The target is a DUF669 domain-containing protein from Runella, and the sequence used here may cover just one domain of it. Its site combines aromatic and methionine side chains with a few polar groups, contributed by helices, strands and loops.

Target sequence: MKNTIKEINREVTIRDEFGIYQKGNLSGKVYSNDKVTINLKVMDKSFFSLERSNFFDCLIDIRNSLAALNWIILCNGARKDVYPSGMGRQMNKGLMAYQLTFGQAVAASDLVDIFQECPEENIASPELQKVYFEEWFESF

Starting minibinder, 64 residues: NKQENQIMAILSMDAYDFLHEARELVKEMLGSEGVDEFAEKLEKKIEELLREARELVREAIAKQ

The predicted pose of the binder on its target:
């Protein structure tokens, strides 16, 4: 039997299809089997992730559901230039990820909370985040 | 050397992930007092380790 062993709660900003900003309530759960989930409530809608090994991948599930409505979540985990390390996905469940600058190795100050709010102009798709990471890796 | 920098970029990410997790664990088990000092000292040791690791990576590449 799987039990919830930790919960997180965050207020997040969603831009709806009309460009209007809505506040959402994001809750995350860590289960005793080391899996995690996210649910997001905004207006009268609820969005749920699959069970994943880390919160970054759960957030991708949420972002894909929002994208179907032309909605976006304005948080660091959705920034074009933000990506978690493999170890970060495992050790901190992907709650922290790095903001990457081409040609530069990361420092401690580049590690950001994936749910912290970010400017709308920095948002990109999960696919573009992965491409940015790969290009960052090649930029050395 | 591009290969050296690529290896070190990934190692740095792993090292700073460890620093963050160590900080959070100490805070959880021992409380917030002194955690910033702990994290600051550990960061310096991690930076020393990364410098040493770069030299070893450079040596490993040179042997190819």
């Amino acid at each position: 039997m799987k039990n919830t062993i930790k919960e997180i709660n965050r207020e997040v900003t969603i831009r709806d299809e009309f460009g209007i900003y809505q506040k959402g309530n994001l809750s995350g759960k860590v289960y005793s089997n080391d899996k995690v989930t996210i649910n997001l409530k905004v207006m009268d809608k609820s969005f749920f992730s699959l069970e994943r090994s880390n919160f970054f991948d759960c957030l991708i599930d949420i972002r894909n559901s929002l994208a179907a409505l032309n909605w976006i979540i304005l948080c660091n985990g959705a920034r074009k230039d933000v990506y978690p390390s493999g170890m970060g996905r495992q050790m901190n469940k992907g709650l922290m990820a790095y903001q990457l600058t081409f040609g530069q190795a990361v420092a401690a100050s580049d590690l950001v909370d994936i749910f912290q709010e970010c400017p709308e102009e920095n948002i990109a798709s999960p696919e573009l985040q992965k491409v940015y990471f790969e290009e960052w890796f090649e930029s050395f | 050397n591009k290969q050296e920098n690529q290896i070190m970029a990934i190692l740095s990410m792993d090292a700073y992930d460890f620093l963050h997790e160590a900080r959070e664990l100490v805070k959880e088990m021992l409380g917030s007092e002194g955690v910033d000092e702990f994290a600051e000292k550990l960061e310096k040791k991690i930076e020393e380790l990364l410098r040493e690791a770069r030299e070893l990576v450079r040596e490993a590449i040179a042997k190819q």

Every structure here is predicted, and every statement about binding is inferred from those structures rather than measured.

The binder lays its first helix across the site, with Lys2 near the target's Glu138 and Phe140, and Glu21 against the target's Met91 and Asn92. Below, residues numbered 85 or higher always belong to the target and the rest to the binder. Each mutant is made from, and compared with, the best design so far, called the parent sequence.

## Mutant 1: Glu21→Ala

Swapping in Glu21→Ala is predicted to make the binder stronger. Alanine keeps the contact with the target's Met91 but gives up Asn92, which now meets binder His20 and hydrogen-bonds to the backbone of Asp17. Removing the long, charged side chain may let Asn92 settle against the helix. This mutant becomes the parent sequence.

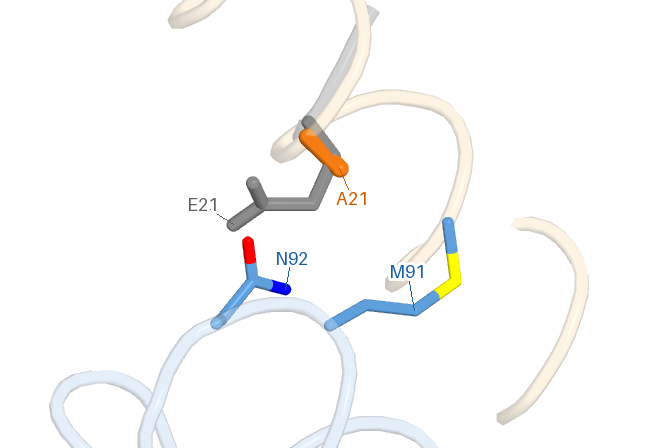
Glu21→Ala beside target Met91 and Asn92, with the old side chain gray, the new one orange and target residues blue. Dashes in these pictures mark polar contacts in a single prediction; the text follows the consensus of the predictions, so the two can differ.

## Mutant 2: Asp17→Trp

Asp17→Trp is flagged in the prediction as probably far looser than the parent sequence. Aspartate hydrogen-bonds to the target's Ser85, Tyr98 and Gly88 backbone. Tryptophan lies against Met87, Gly88, Met91 and Asn92 but makes none of those side-chain bonds, suggesting that bulk cannot replace this polar network.

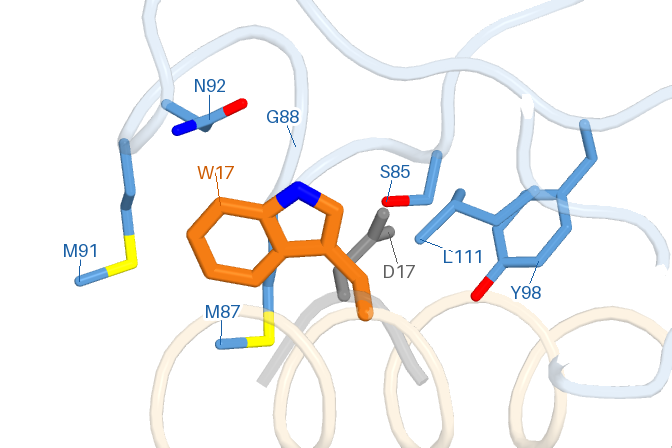
Asp17→Trp among target residues including Ser85, Gly88, Met91 and Tyr98.

## Mutant 3: Asp14→Tyr + His20→Tyr

Asp14→Tyr + His20→Tyr is computed to strengthen binding. The target partners stay the same: Met87 for position 14, and Asn92, Met96 and Leu111 for position 20. Tyrosine rings plausibly suit these mostly nonpolar surfaces, though neither replacement can be credited alone. Both enter the parent sequence.

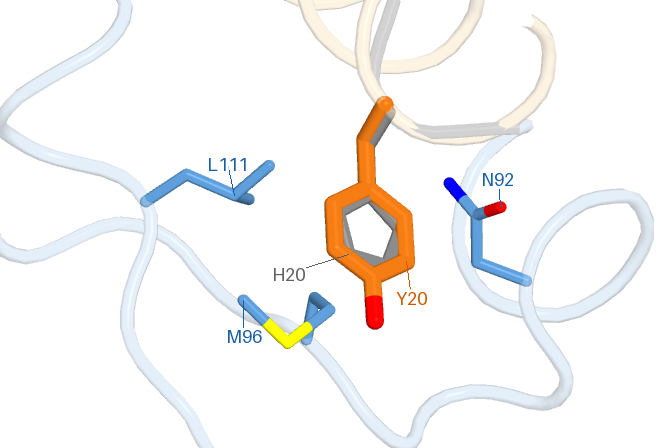
His20→Tyr beside target Asn92, Met96 and Leu111.

## Mutant 4: Ile10→Val + Ala21→Glu

The Ile10→Val + Ala21→Glu mutant shows reduced predicted binding. Valine still touches the target's Phe137. The restored glutamate regains Asn92, while binder Asp17 stops packing against Met87 and Gly88. This agrees with mutant 1, although the shorter side chain at position 10 may also contribute.

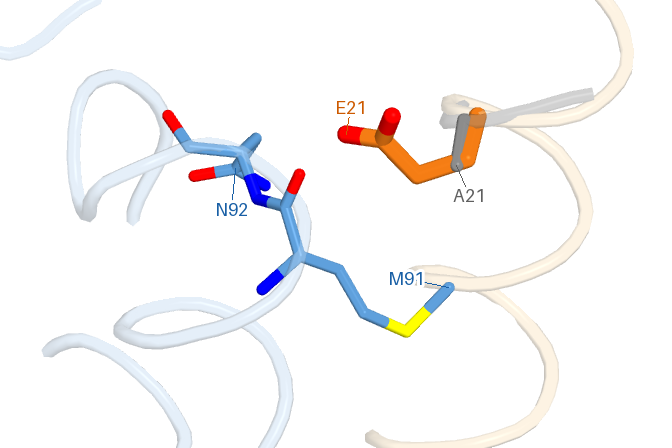
Ala21→Glu beside target Met91 and Asn92.

## Mutant 5: Lys2→Asn + Asp17→Pro

Once Lys2→Asn + Asp17→Pro is introduced, the binder is expected to be far weaker. Asparagine trades the salt bridge and hydrogen bond to the target's Glu138 for a bond to the Phe140 backbone. Proline loses all the hydrogen bonds at position 17 and may distort the helix, and binder Tyr20 loses Leu111.

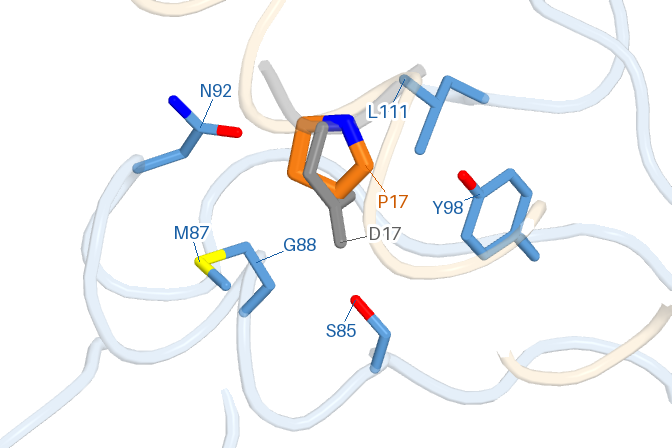
Asp17→Pro with target Ser85, Met87, Gly88 and Tyr98 nearby.

## Mutant 6: Tyr20→Thr

The Tyr20→Thr mutant is modelled to bind worse. Threonine keeps the target's Asn92 but no longer reaches Met96 or Leu111. A new backbone hydrogen bond from binder Ala21 to Asn92 apparently cannot repay the lost hydrophobic contact.

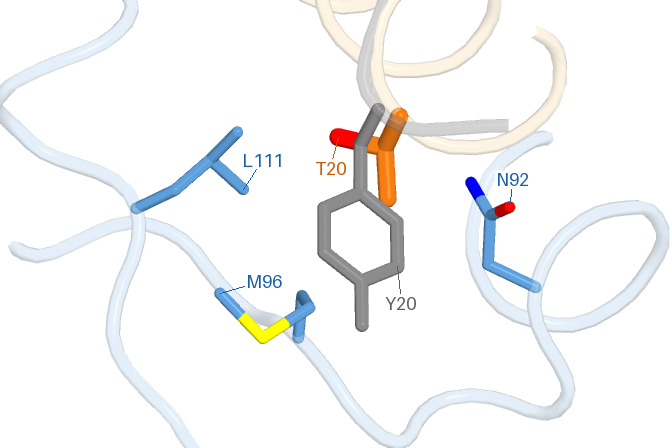
Tyr20→Thr facing target Asn92, Met96 and Leu111.

## Mutant 7: Lys2→Trp + Asp17→Leu

Swapping in Lys2→Trp + Asp17→Leu is predicted to leave the binder much weaker. Tryptophan gives up the target's Glu138 and only grazes Phe140. Leucine finds Met91, Tyr98 and Leu111, but although it resembles aspartate in shape, its side chain cannot hydrogen-bond. Binder Met13 also loses Ser85 and Phe133, so the cost may have several sources.

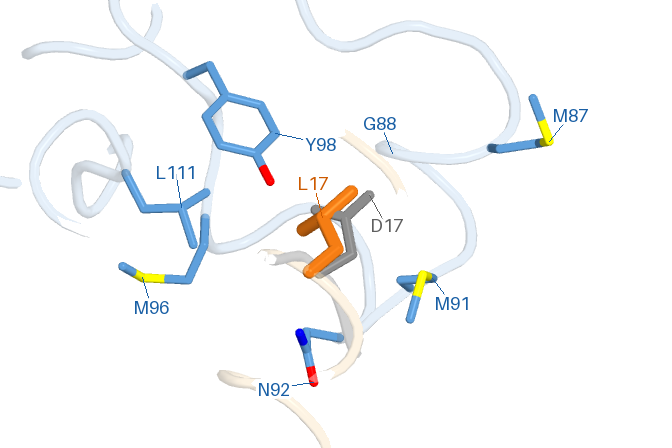
Asp17→Leu among target residues including Met91, Tyr98 and Leu111.

## Mutant 8: Tyr16→Arg

Tyr16→Arg comes out of the calculation as probably looser than the parent sequence. Tyrosine rests on the target's Tyr98 and the stretch from Val106 to Ala108. Arginine keeps all but Val106, suggesting that a flexible, charged chain covers this nonpolar patch less well than a broad ring.

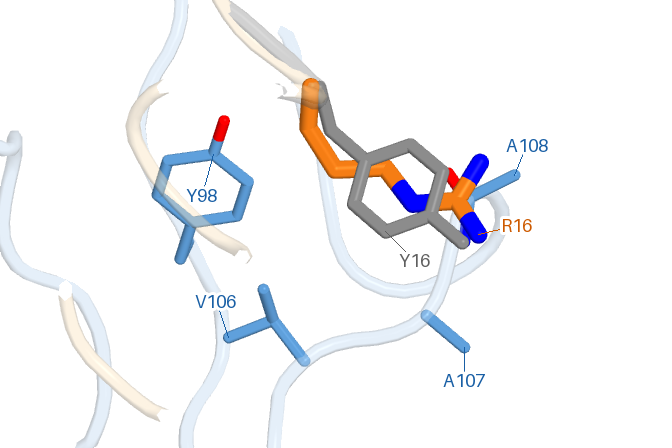
Tyr16→Arg beside target Tyr98, Val106, Ala107 and Ala108.

## Mutant 9: Ala9→Pro + Glu43→Met

Ala9→Pro + Glu43→Met is computed to weaken binding greatly. Proline keeps the target's Trp136 and Phe140 and adds Ala105, but binder Lys2 loses its salt bridge. Position 43, on the second helix, only brushes Ala108 either way. Proline lacks the amide hydrogen that helical bonding needs, making it the likelier cause.

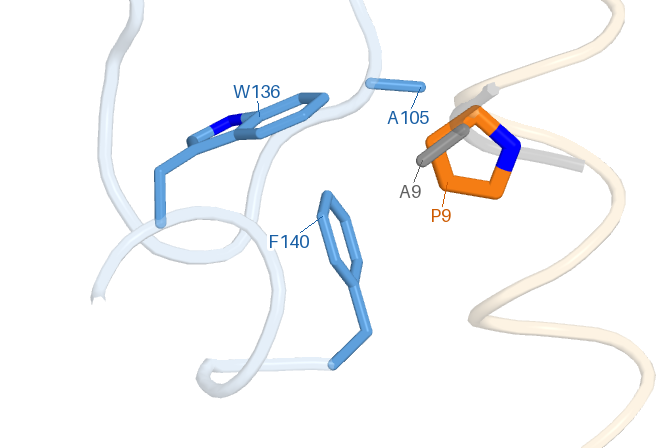
Ala9→Pro beside target Ala105, Trp136 and Phe140.

## Mutant 10: Gln6→Trp + Tyr14→Phe

The Gln6→Trp + Tyr14→Phe mutant shows sharply reduced binding in the prediction. Tryptophan retains the hydrogen bond to the target's Phe137 backbone, but both it and binder Lys2 lose contact with Phe140. Phenylalanine still meets Met87. Crowding at position 6 is plausible, but the two effects are not separated.

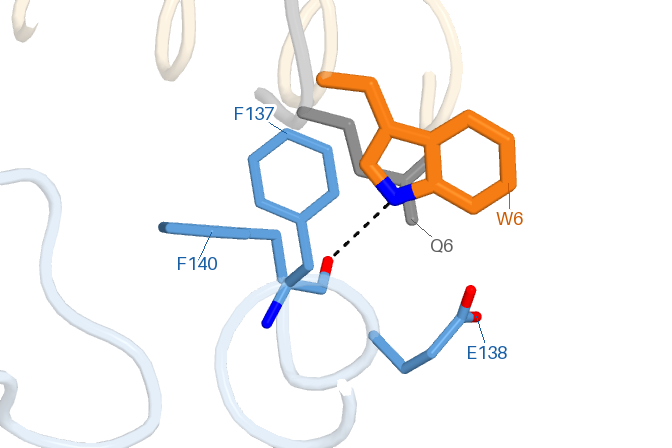
Gln6→Trp beside target Phe137, Glu138 and Phe140.

## Mutant 11: Tyr16→His

With Tyr16→His in place, the binder is expected to be weaker. Like arginine, the smaller, more polar ring misses the target's Val106, which again points to the value of that contact. Binder Ser12 gains a hydrogen bond to the Val106 backbone, while the Asp17 backbone loses its bond to Asn92.

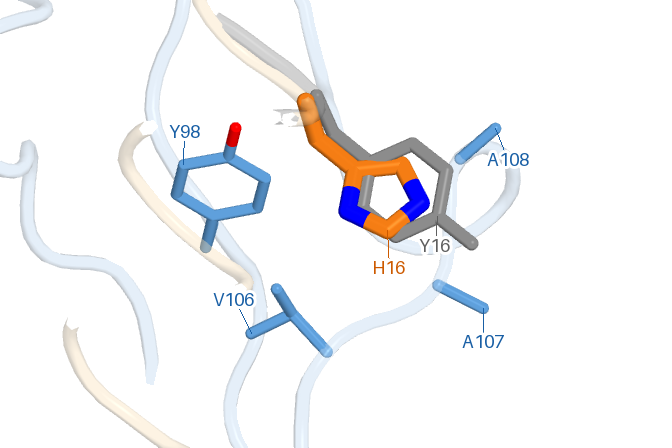
Tyr16→His facing target Tyr98, Val106, Ala107 and Ala108.

## Mutant 12: Tyr20→Phe

The Tyr20→Phe mutant is modelled to bind about as well as the parent sequence. Phenylalanine keeps the target's Asn92, Met96 and Leu111. Taken with the threonine result, this suggests that the ring matters and its hydroxyl is dispensable. The parent sequence keeps tyrosine.

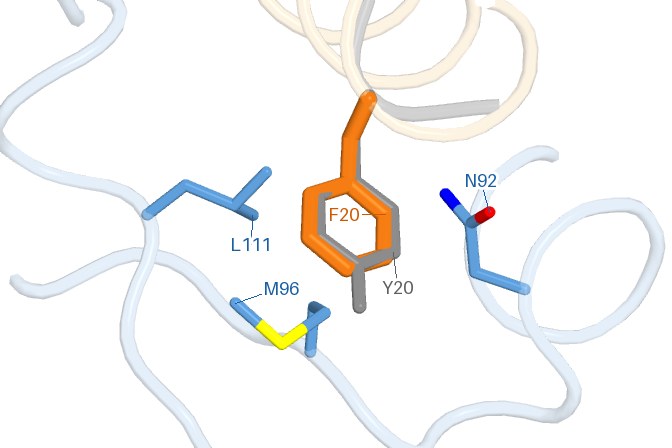
Tyr20→Phe beside target Asn92, Met96 and Leu111.

## Mutant 13: Ala9→Pro

Swapping in Ala9→Pro alone is predicted to leave the binder far weaker. Proline here keeps the target's Phe140 but loses Trp136, and binder Lys2 loses its bonds to Glu138 and its contact with Phe140. Proline thus does harm without mutant 9's second replacement, probably by disturbing the start of the helix.

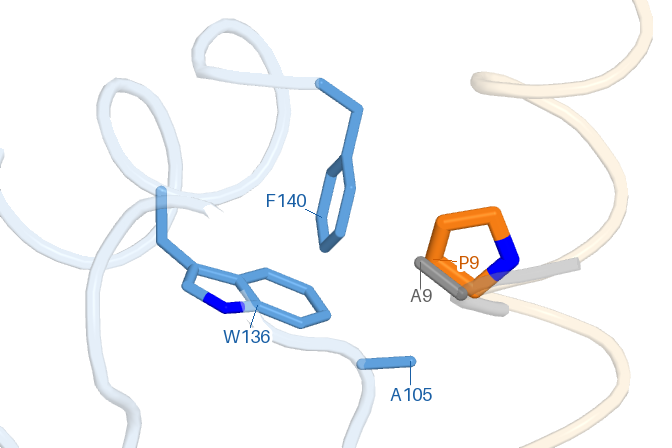
Ala9→Pro with target Ala105, Trp136 and Phe140 nearby.

## Mutant 14: Asp17→Pro + Ala21→His

The prediction flags Asp17→Pro + Ala21→His as probably much looser than the parent sequence. Histidine touches the target's Met91 as alanine does. Position 17 loses its hydrogen bonds and binder Tyr20 loses Leu111, just as in mutant 5, which suggests that the shared proline is responsible.

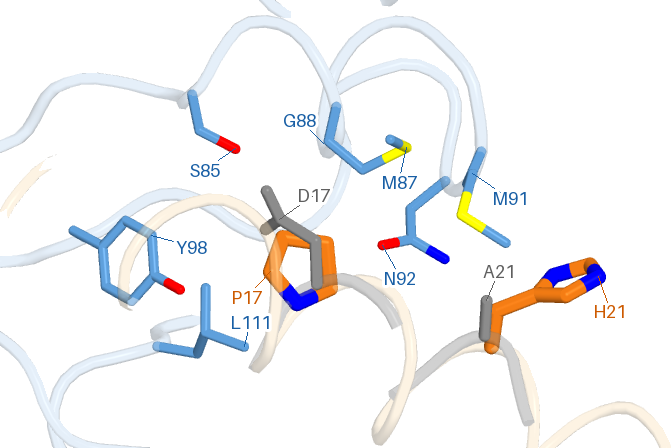
Asp17→Pro + Ala21→His near target Ser85, Gly88, Met91 and Tyr98.

## Mutant 15: Asp17→Glu + Glu43→Pro

Asp17→Glu + Glu43→Pro is computed to weaken binding severely. Glutamate preserves the charge and the bonds to the target's Ser85 and Gly88, but loses the side-chain bond to Tyr98, the backbone bond to Asn92 and contact with Met87. It may simply be too long. However, Pro43, which has no steady target partner, could also disrupt the second helix.

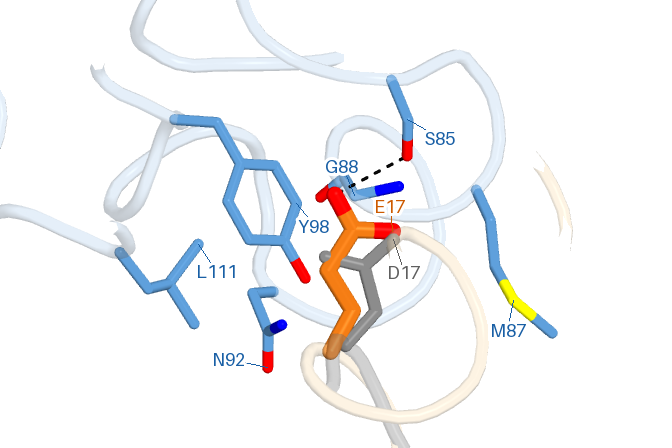
Asp17→Glu near target Ser85, Gly88, Asn92 and Tyr98.

## Mutant 16: Asn5→Arg

The Asn5→Arg mutant shows essentially unchanged predicted binding and is not carried forward. Either side chain rests against the target's Phe140, so this position seems tolerant. Binder Gln6 loses its own Phe140 contact, suggesting that this loss alone explains little in other mutants.

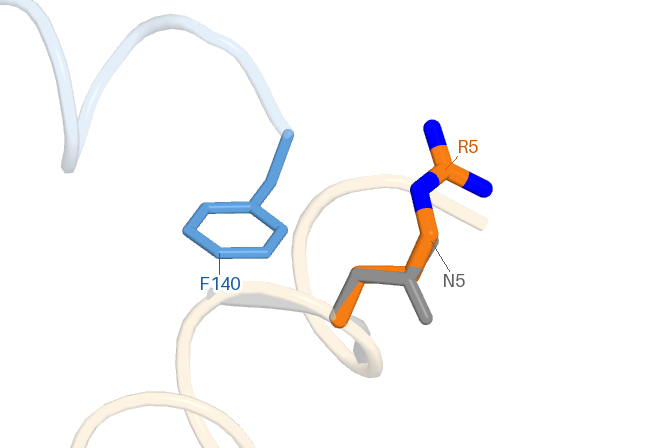
Asn5→Arg beside target Phe140.

## Mutant 17: Ser12→Thr + Glu43→Lys

Once Ser12→Thr + Glu43→Lys is introduced, the binder is expected to be tighter. Serine only skims the target's Tyr98, Ala105 and Val106, whereas threonine, with its extra methyl group, sits against Val106. Position 43 still hardly reaches Ala108. The contacts point to threonine, but the charge reversal may contribute too. Both replacements enter the parent sequence.

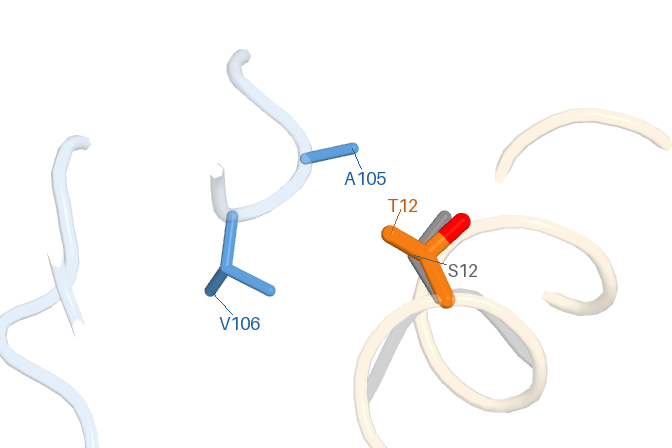
Ser12→Thr beside target Ala105 and Val106.

## Mutant 18: Gln6→His + Ala21→Leu

The Gln6→His + Ala21→Leu mutant is modelled to bind far worse. Histidine keeps the target's Phe137 but loses Phe140, and leucine shifts from Met91 to Asn92. Binder Ala9 loses Trp136, and Lys2 stops packing against Glu138 and Phe140, though it gains a hydrogen bond to the Phe140 backbone. Bulkier groups at either end may unseat the helix.

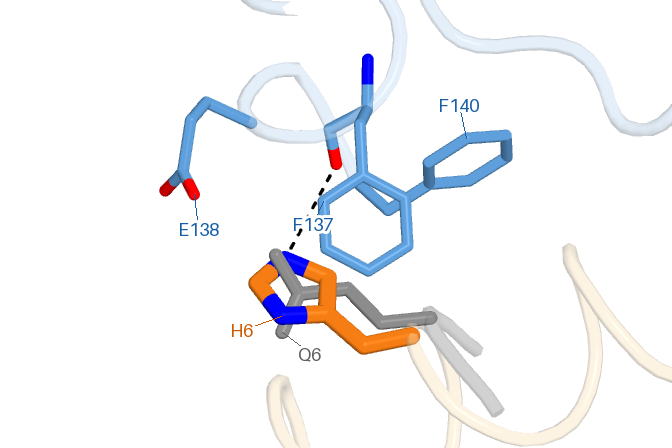
Gln6→His beside target Phe137, Glu138 and Phe140.

## Mutant 19: Gln6→Glu + Asp17→Val

Swapping in Gln6→Glu + Asp17→Val is predicted to leave the binder far weaker. The mutant cannot be placed reliably on the target, so there are no new contacts to interpret. On chemical grounds, charged glutamate cannot donate glutamine's hydrogen bond to the target's Phe137 backbone, and valine cannot reproduce aspartate's polar network.

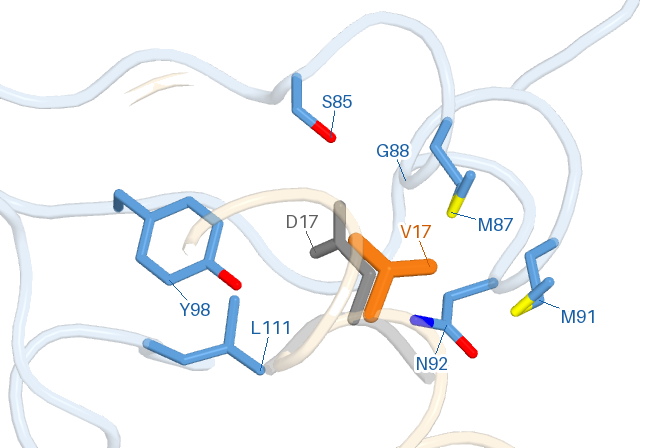
Asp17→Val, overlaid on the parent sequence's pose, near target Ser85, Gly88 and Tyr98.

## The resulting design

The best design overall is mutant 17, which carries Ser12→Thr + Asp14→Tyr + His20→Tyr + Glu21→Ala + Glu43→Lys. It is predicted to bind far better than the start, with a confidently modelled interface.

Final sequence: NKQENQIMAILTMYAYDFLYAARELVKEMLGSEGVDEFAEKLKKKIEELLREARELVREAIAKQ

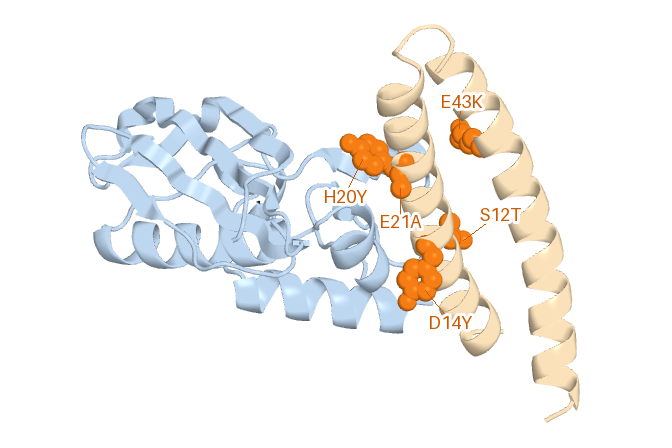
The final complex, with the target pale blue, the binder pale orange and side chains that differ from the start as orange spheres.

## What this target wants

The predictions favor an unbroken helix with a polar anchor amid hydrophobic contacts. The anchor is binder Asp17, whose short side chain hydrogen-bonds to the target's Ser85, Gly88 and Tyr98. Every mutant replacing it fares far worse, although only tryptophan is tested alone.

Around it, they favor tyrosine at binder position 16 to reach Val106, tyrosine or phenylalanine at 20 to cover Met96 and Leu111, and a small alanine at 21 beside Met91. Tyr14 against Met87 and Thr12 against Val106 are each supported only as half of a pair. Met13 touches the target's Tyr98, Phe133 and Trp136, but is never varied.

Toward the start of the helix, the favored binder keeps Lys2 paired with Glu138, Gln6 and Ile10 on Phe137, and Ala9 against Trp136 and Phe140, though the evidence for positions 2, 6 and 10 comes from double replacements. Position 5 accepts asparagine or arginine. The predictions argue against proline in the binding helix, glutamate at 21, side chains that fall short of the nonpolar patches at 16 and 20, and, more tentatively, rings at 6.